The target was a DUF4250 domain-containing protein from Bacteroidales.

Target sequence: MLPEIKGEKYMTVLPEDPMILFSFINTKLRDNYVSLDELCDDMHISKADLVAKLGSVGFEYNPQQNKFW

Starting antibody Fv, with heavy (HC) and light (LC) chains each numbered sequentially: VH: QVQLVQSGAEVKKPGSSVKVSCKASGGSSSDIFIHWVRQAPGQGLEWMGIIYLSKGITYYNQRFKGRVTITADESTSTAYMELSSLRSEDTAVYYCARPGEDDRNPFILNVWGQGTLVTVSS VL: DIVMTQTPLSLSVTPGQPASISCRSSQSIPEIDGIKFLHWYLQKPGQSPQLLIYEVSNRASGVPDRFSGSGSGTDFTLKISRVEAEDVGVYYCMQVYQAPATFGQGTKLEIK

Structure prediction before any mutation:
Amino acid sequence: MLPEIKGEKYMTVLPEDPMILFSFINTKLRDNYVSLDELCDDMHISKADLVAKLGSVGFEYNPQQNKFW
Amino acid sequence: QVQLVQSGAEVKKPGSSVKVSCKASGGSSSDIFIHWVRQAPGQGLEWMGIIYLSKGITYYNQRFKGRVTITADESTSTAYMELSSLRSEDTAVYYCARPGEDDRNPFILNVWGQGTLVTVSS
Amino acid sequence: DIVMTQTPLSLSVTPGQPASISCRSSQSIPEIDGIKFLHWYLQKPGQSPQLLIYEVSNRASGVPDRFSGSGSGTDFTLKISRVEAEDVGVYYCMQVYQAPATFGQGTKLEIK
Repeated sequence: MLPEIKGEKYMTVLPEDPMILFSFINTKLRDNYVSLDELCDDMHISKADLVAKLGSVGFEYNPQQNKFW
Repeated sequence: QVQLVQSGAEVKKPGSSVKVSCKASGGSSSDIFIHWVRQAPGQGLEWMGIIYLSKGITYYNQRFKGRVTITADESTSTAYMELSSLRSEDTAVYYCARPGEDDRNPFILNVWGQGTLVTVSS
Repeated sequence: DIVMTQTPLSLSVTPGQPASISCRSSQSIPEIDGIKFLHWYLQKPGQSPQLLIYEVSNRASGVPDRFSGSGSGTDFTLKISRVEAEDVGVYYCMQVYQAPATFGQGTKLEIK
């Protein structure tokens, strides 16, 4: 259990399976965020870790379409 | 309308292999995910695996460990499922399925093929 | 693997009466930032499965409002407020939180 730090949100628990994570992130990018940076900042996700995890199975971020592909 | 059309029924002997095709049509996106799901006679649905057509990225149900191979031909928008070392228990209808055209969630299966009956008998 | 257990396995209902189908998972299926990982499919006699409910409670396009879904954690429910003859078939829940994706064993709905 992570305590709330002043002005910061708790780290969001993400799906651990890469295919499920891909599905989750792309849905959020389509519906809630204009960029990966915005998503990562708002949800308190390490962008580097996310990109590495999805990249390990072959998915890459496309900023023009705002999605992993 | 997005559609999935599968190859015809097959009759196979134990120990052989079968390869079922699934052609996607009616869509405009290169982001095509195809799932394979089978159903033995009188039984429920069993998820076998998924492929992302454009990159050939696959993920398998480990229950089929080494017996299932899912491949794709992006130029024809066609996925293939090959099941090897067939046993009588592999007698089933094999379905392909995919998300809808605008759905970025690959696991909401809005479109299903008509099914391919594979019969394994001596 | 997450095992999905449906009850009942078979259901015989008088037309116009309600029906309720339970789906229980061997592990908790979380909701993560509003995203839910449980869907329902209907397979009518002689047909391919069709999407009925996605993300626990959202009806797929063309699905009548007499169908509703609810639940969280390990317990999920599909309800039909007034069963009609066209509702016959086998209902499957499916979890997509953890690979491999898994279906319940199915609930066959018949008209009494």

All structures and changes in binding described here were predicted by computation, and none was measured.

## Variant 1

Substituting HC Tyr52 to Arg and HC Tyr59 to Phe gave a large predicted loss in binding against the starting design, which remained the incumbent. Tyr52 had rested against target Phe59 and Trp69, while Tyr59 had contacted target Met19 and hydrogen-bonded to Asp17. Phe lacks the hydroxyl for that bond, but the variant could not be placed reliably, so the cause was uncertain.

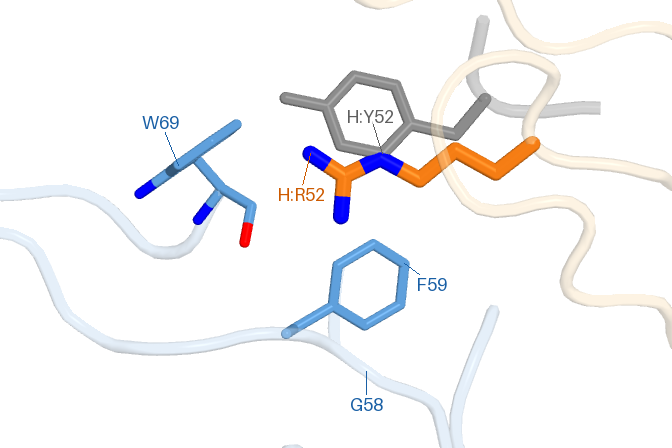
HC Tyr52 to Arg near target Phe59 and Trp69, with the old side chain gray, the new one orange and target residues blue. In every panel, a dashed line is a polar contact in that particular model; only those that persist from model to model count as bonds in the text.

## Variant 2

HC Ile57 to Thr with HC Arg104 to Gln was predicted to impair binding and was dropped. Ile57 had lain against target Gly58 and Phe59, and Arg104 against target Arg30. The pair reduced hydrophobic surface and removed a charge, but without a dependable model of the complex neither change could be blamed.

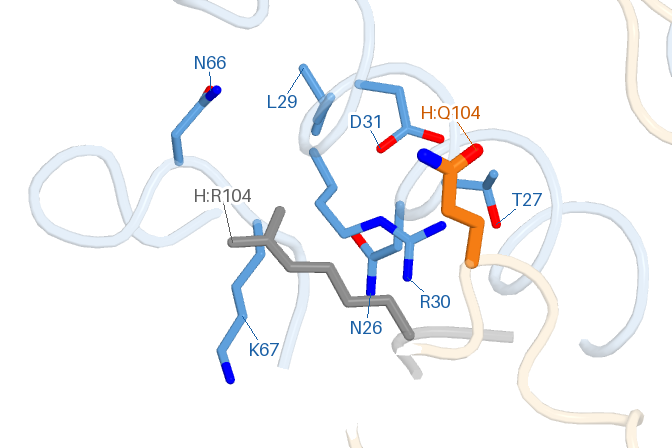
HC Arg104 to Gln, overlaid on the incumbent's pose, near target Asn26, Arg30 and Lys67.

## Variant 3

With HC Arg104 to Asp and HC Asn105 to Arg, the design was less likely to bind, by the model, and the incumbent stood. Asp104 gained a salt bridge to target Arg30. However, HC position 105 lost its hydrogen bond to target Ser23 and brought a positive charge near that same Arg30, possibly offsetting the new attraction.

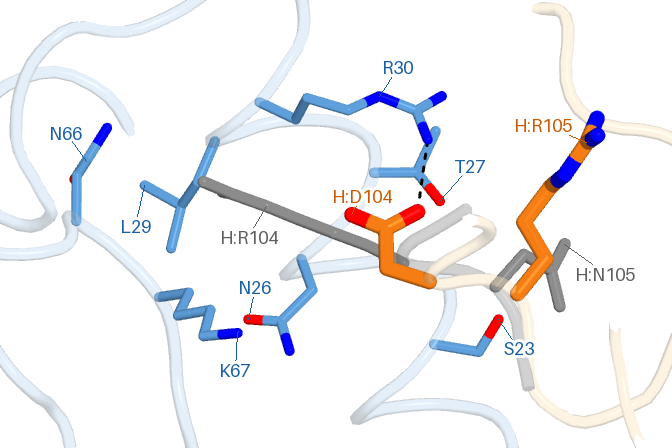
HC Arg104 to Asp and Asn105 to Arg near target Ser23 and Arg30.

## Variant 4

LC Ala99 to Met produced a predicted gain and became the incumbent. Alanine had only grazed target Asp17, whereas methionine packed against both Asp17 and Ile20. The longer, flexible, nonpolar side chain probably filled space that a methyl group could not reach.

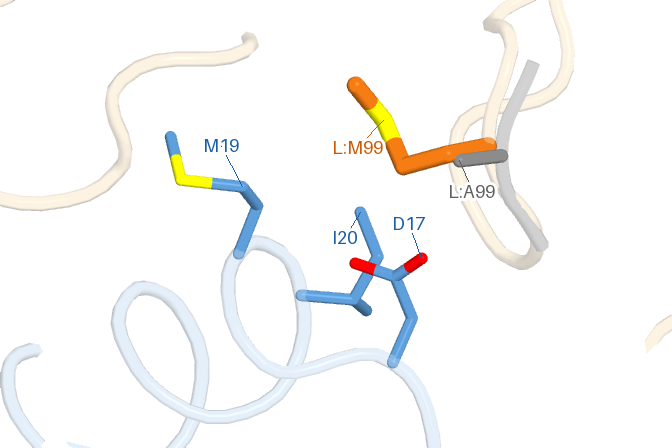
LC Ala99 to Met beside target Asp17, Met19 and Ile20.

## Variant 5

HC Lys55 to Arg together with HC Pro106 to Val was predicted to improve binding greatly, and both were carried forward. Like lysine, Arg55 lay against target Trp69 and hydrogen-bonded to the backbone of Gly58 and Trp69. Pro106 had packed against target Phe22 and Ser23, whereas Val106 made a backbone hydrogen bond to Ser23, plausibly because valine has the amide hydrogen that proline lacks.

HC Asn105 also gained a backbone hydrogen bond to target Thr27, and LC Ile32 and Phe37 reached target Leu14 and Pro15, respectively. HC Asp103 lost its salt bridge to target Arg30, and LC Asp33 its contact with target Phe24. This variant alone could not apportion the credit.

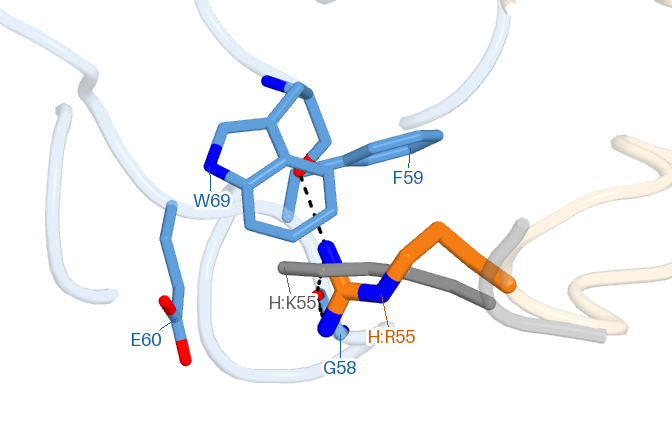
HC Lys55 to Arg beside target Gly58 and Trp69.

## Variant 6

HC Phe33 to Ile and HC Tyr52 to Pro left predicted binding about the same and were not kept. Ile33 preserved contact with target Phe22 and added Trp69, while Pro52 still met target Phe59 and Trp69. New hydrogen bonds from HC Asp31 and Ser54 to target Trp69 may have balanced losses elsewhere, including the packing of HC Ile57.

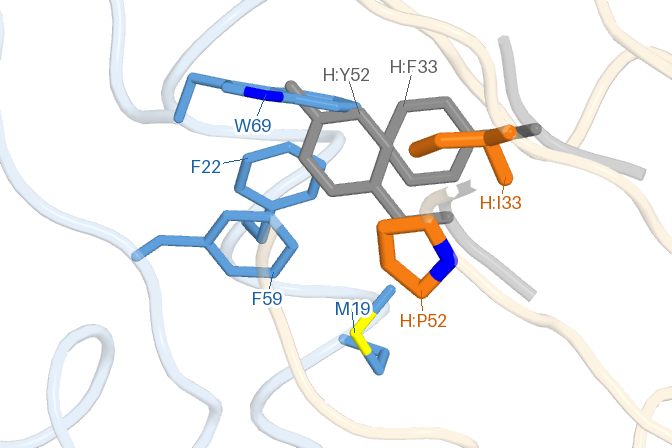
HC Phe33 to Ile and Tyr52 to Pro near target Phe22, Phe59 and Trp69.

## Variant 7

Combining HC Phe33 to Trp with HC Tyr52 to Leu brought a predicted loss, leaving the incumbent in place. Trp33 extended contact from target Phe22 to Met19 and Phe59, but Leu52 scarcely reached target Phe59 and Trp69, and HC Ile50 lost target Met19. The bulky indole may have gained its contacts at its neighbours' expense.

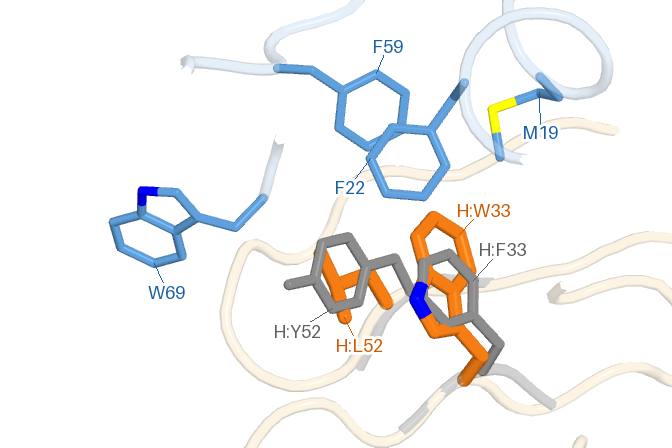
HC Phe33 to Trp and Tyr52 to Leu near target Met19, Phe22, Phe59 and Trp69.

## Variant 8

HC Asp102 to Gln with LC Tyr97 to Phe made no clear difference to predicted binding and was set aside. Gln102 turned a marginal contact with target Arg30 into a backbone hydrogen bond, without evident benefit. Either ring at LC position 97 only skimmed target Asp17 and Ile20.

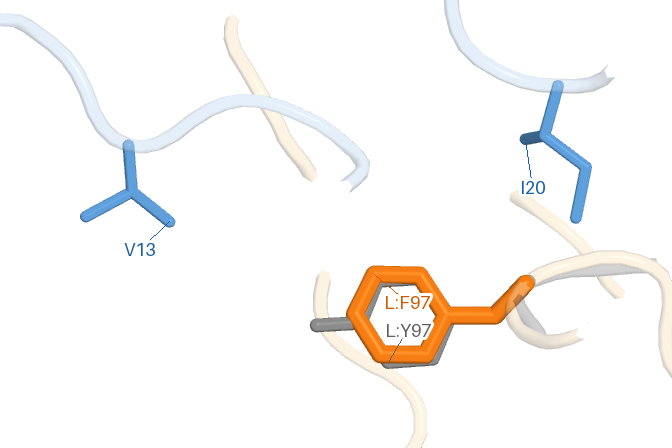
LC Tyr97 to Phe near target Val13 and Ile20.

## Variant 9

After HC Arg55 to Lys and HC Arg104 to Glu, the design was about as likely to bind, by the model, so the incumbent stayed. Lys55 kept the same contacts. Arg104 had hydrogen-bonded to the backbone of target Asn26, Gln65 and Asn66. Glu104 lost those bonds but formed a salt bridge to target Lys67, and HC Asp103 regained one to target Arg30, perhaps in compensation.

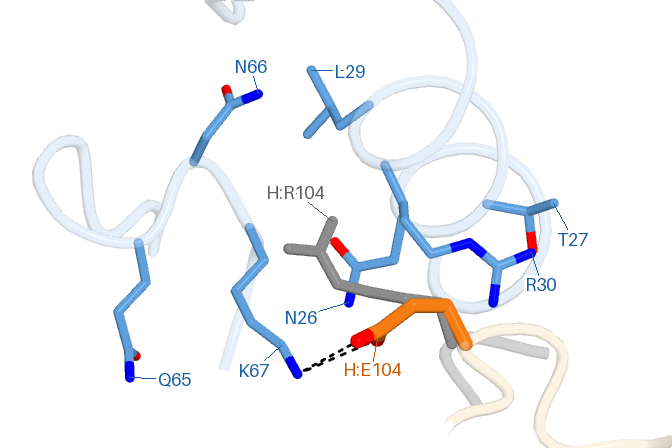
HC Arg104 to Glu among target Asn26, Arg30 and Lys67.

## Variant 10

HC Arg104 to Trp plus LC Tyr97 to Trp was predicted to be neutral and was not adopted. Trp104 gave up arginine's hydrogen bonds but lay against target Asn26, Arg30, Asn66 and Lys67. Trp97 reached target Val13, Leu14 and Pro15 while LC Ile32 lost the latter two, suggesting that packing was largely redistributed.

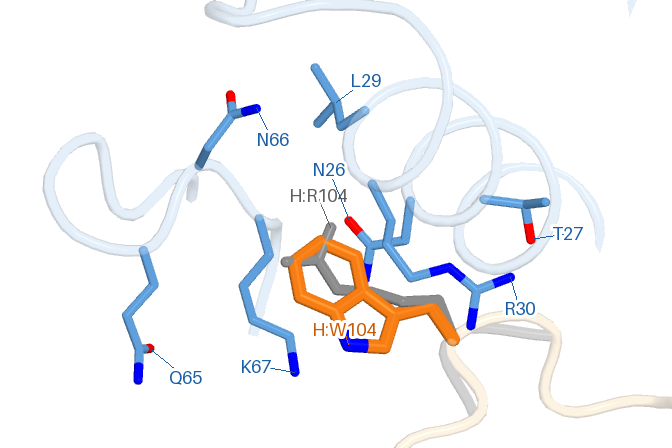
HC Arg104 to Trp among target Asn26, Arg30, Asn66 and Lys67.

## Variant 11

HC Ser30 to Asp yielded neither a predicted gain nor a loss and was not retained. Neither residue made lasting contact with the target, so the added charge apparently had no partner.

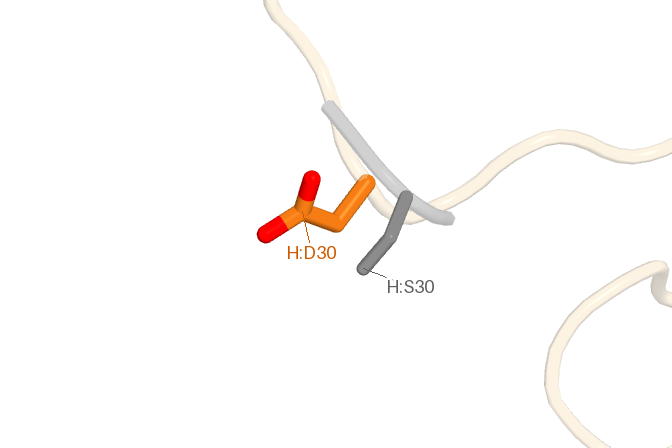
HC Ser30 to Asp, with no target residue near enough to draw.

## Variant 12

HC Phe107 to Asn was predicted to impair binding and was rejected. The ring had covered target Met19, Ile20 and Ser23, which the smaller, polar asparagine hardly reached. Nearby contacts also shifted: HC Arg104 gained a salt bridge to target Asp31, while HC Asn105 lost its bond to target Thr27. This largely hydrophobic patch of helix appeared to favor a large nonpolar partner.

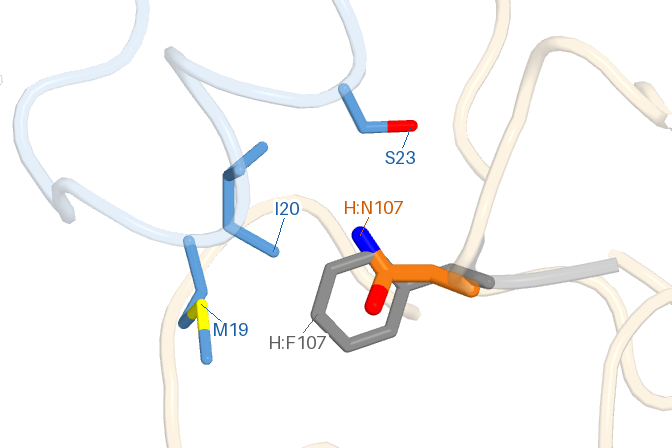
HC Phe107 to Asn beside target Met19, Ile20 and Ser23.

## Variant 13

With HC Asn105 to Arg alone, predicted binding was essentially unchanged, and the incumbent held. Hydrogen bonds to target Ser23 and Thr27 gave way to packing against Thr27, while HC Arg104 picked up a backbone bond to Ser23. The loss in variant 3 therefore probably depended on HC Asp104 or on the earlier sequence background.

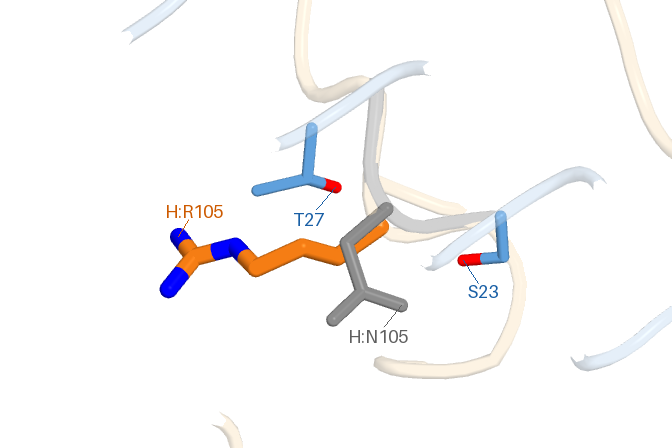
HC Asn105 to Arg beside target Ser23 and Thr27.

## Variant 14

HC Asp31 to Glu and HC Arg55 to Lys had little effect on modelled binding and were not carried forward. Both conserved charge: Glu31 maintained the salt bridge to target Lys67, and Lys55 the bonds to target Gly58 and Trp69. HC Arg104 came near the like-charged Lys67 without apparent net cost.

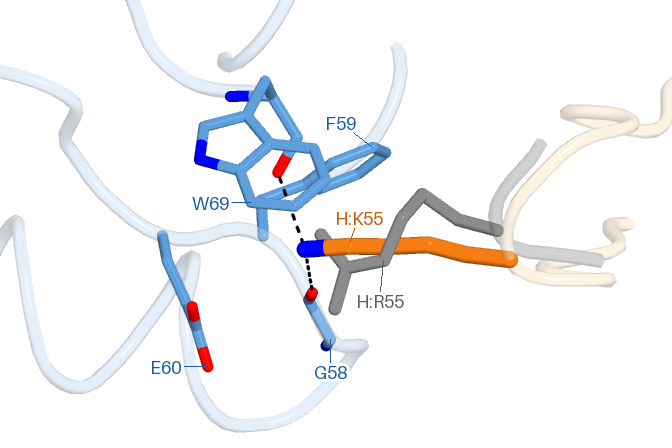
HC Arg55 to Lys near target Gly58 and Trp69.

## Variant 15

HC Arg55 to Lys on its own left the design about equally likely to bind, by the model, and Arg55 stayed. Both side chains made the same contacts with target Gly58 and Trp69. Because this undid one substitution from variant 5 at no clear cost, it pointed to HC Pro106 to Val as the main source of that large predicted gain.

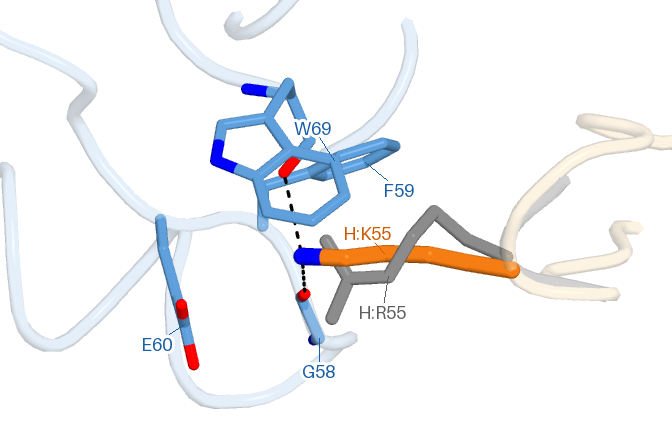
HC Arg55 to Lys beside target Gly58, Phe59, Glu60 and Trp69.

## Variant 16

Pairing HC Asp31 to Tyr with LC Phe37 to Ile caused a large predicted loss, and both were discarded. Tyr31 contacted target Phe22 and hydrogen-bonded to Asn26, but the salt bridge to Lys67 was gone. Ile37 lost the ring's contacts with target Pro15 and Ile20, and LC Ile32 lost target Val13 and Leu14. Either substitution, or both, could have been responsible.

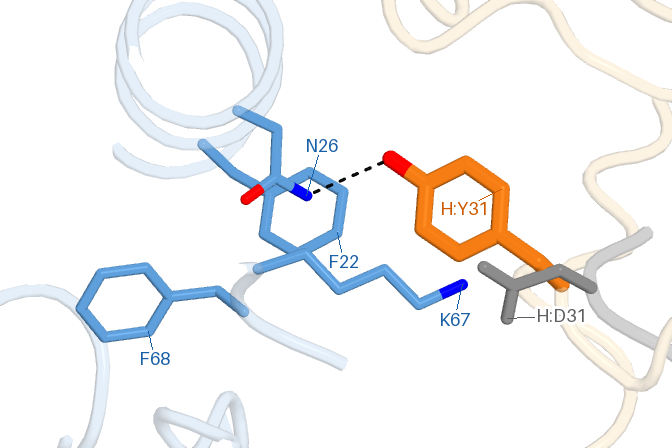
HC Asp31 to Tyr near target Phe22, Asn26 and Lys67.

## Variant 17

HC Tyr52 to Gly was predicted to leave binding much as it was and did not displace the incumbent. The ring's packing against target Phe59 and Trp69 vanished, but HC Phe33 reached Phe59 and HC Arg55 met target Glu60. The ring thus seemed dispensable, making its removal alone an unlikely explanation for variants 1 and 7.

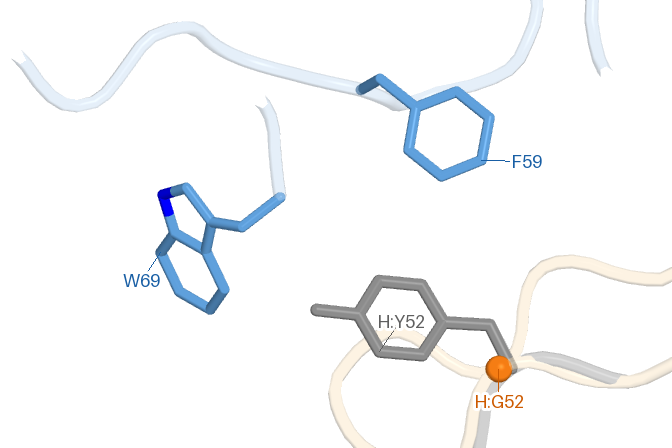
HC Tyr52 to Gly beside target Phe59 and Trp69.

## Final design and target preferences

The best design, variant 5, carried LC Ala99 to Met, HC Lys55 to Arg and HC Pro106 to Val. It showed a large predicted gain over the start, with a confidently modelled interface.

Final sequence: VH: QVQLVQSGAEVKKPGSSVKVSCKASGGSSSDIFIHWVRQAPGQGLEWMGIIYLSRGITYYNQRFKGRVTITADESTSTAYMELSSLRSEDTAVYYCARPGEDDRNVFILNVWGQGTLVTVSS VL: DIVMTQTPLSLSVTPGQPASISCRSSQSIPEIDGIKFLHWYLQKPGQSPQLLIYEVSNRASGVPDRFSGSGSGTDFTLKISRVEAEDVGVYYCMQVYQMPATFGQGTKLEIK

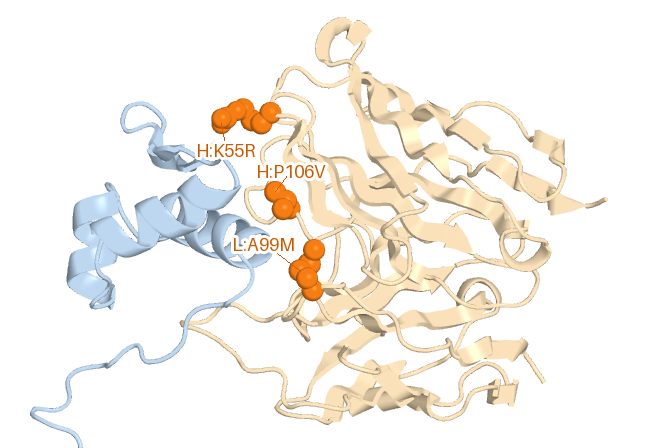
The final complex, with the target pale blue, the binder pale orange and side chains that differ from the start as orange spheres.

The predictions favored nonpolar cover around target Pro15, Met19 and Ile20, supplied by aromatic HC Phe107 and LC Phe37 and the long side chain of LC Met99. They also favored valine over proline at HC position 106, probably for its backbone hydrogen bond to target Ser23. LC Ile32, Asp33 and Ile35 extended the interface around target Phe24 and Lys28 but were never varied.

At the polar contacts, the model accepted either acidic residue at HC position 31, opposite target Lys67, and either Lys or Arg at HC position 55, opposite the backbone of target Gly58 and Trp69. HC positions 52, 104 and 105 tolerated quite different side chains in the final background, and new contacts did not by themselves ensure a gain.

The predictions argued against a small polar residue at HC position 107. With less certainty, because each came in a pair, they also disfavored removing the HC Asp31 charge, the LC Phe37 ring or the HC Tyr59 hydroxyl, and introducing HC Trp33, Arg52, Thr57 or Asp104.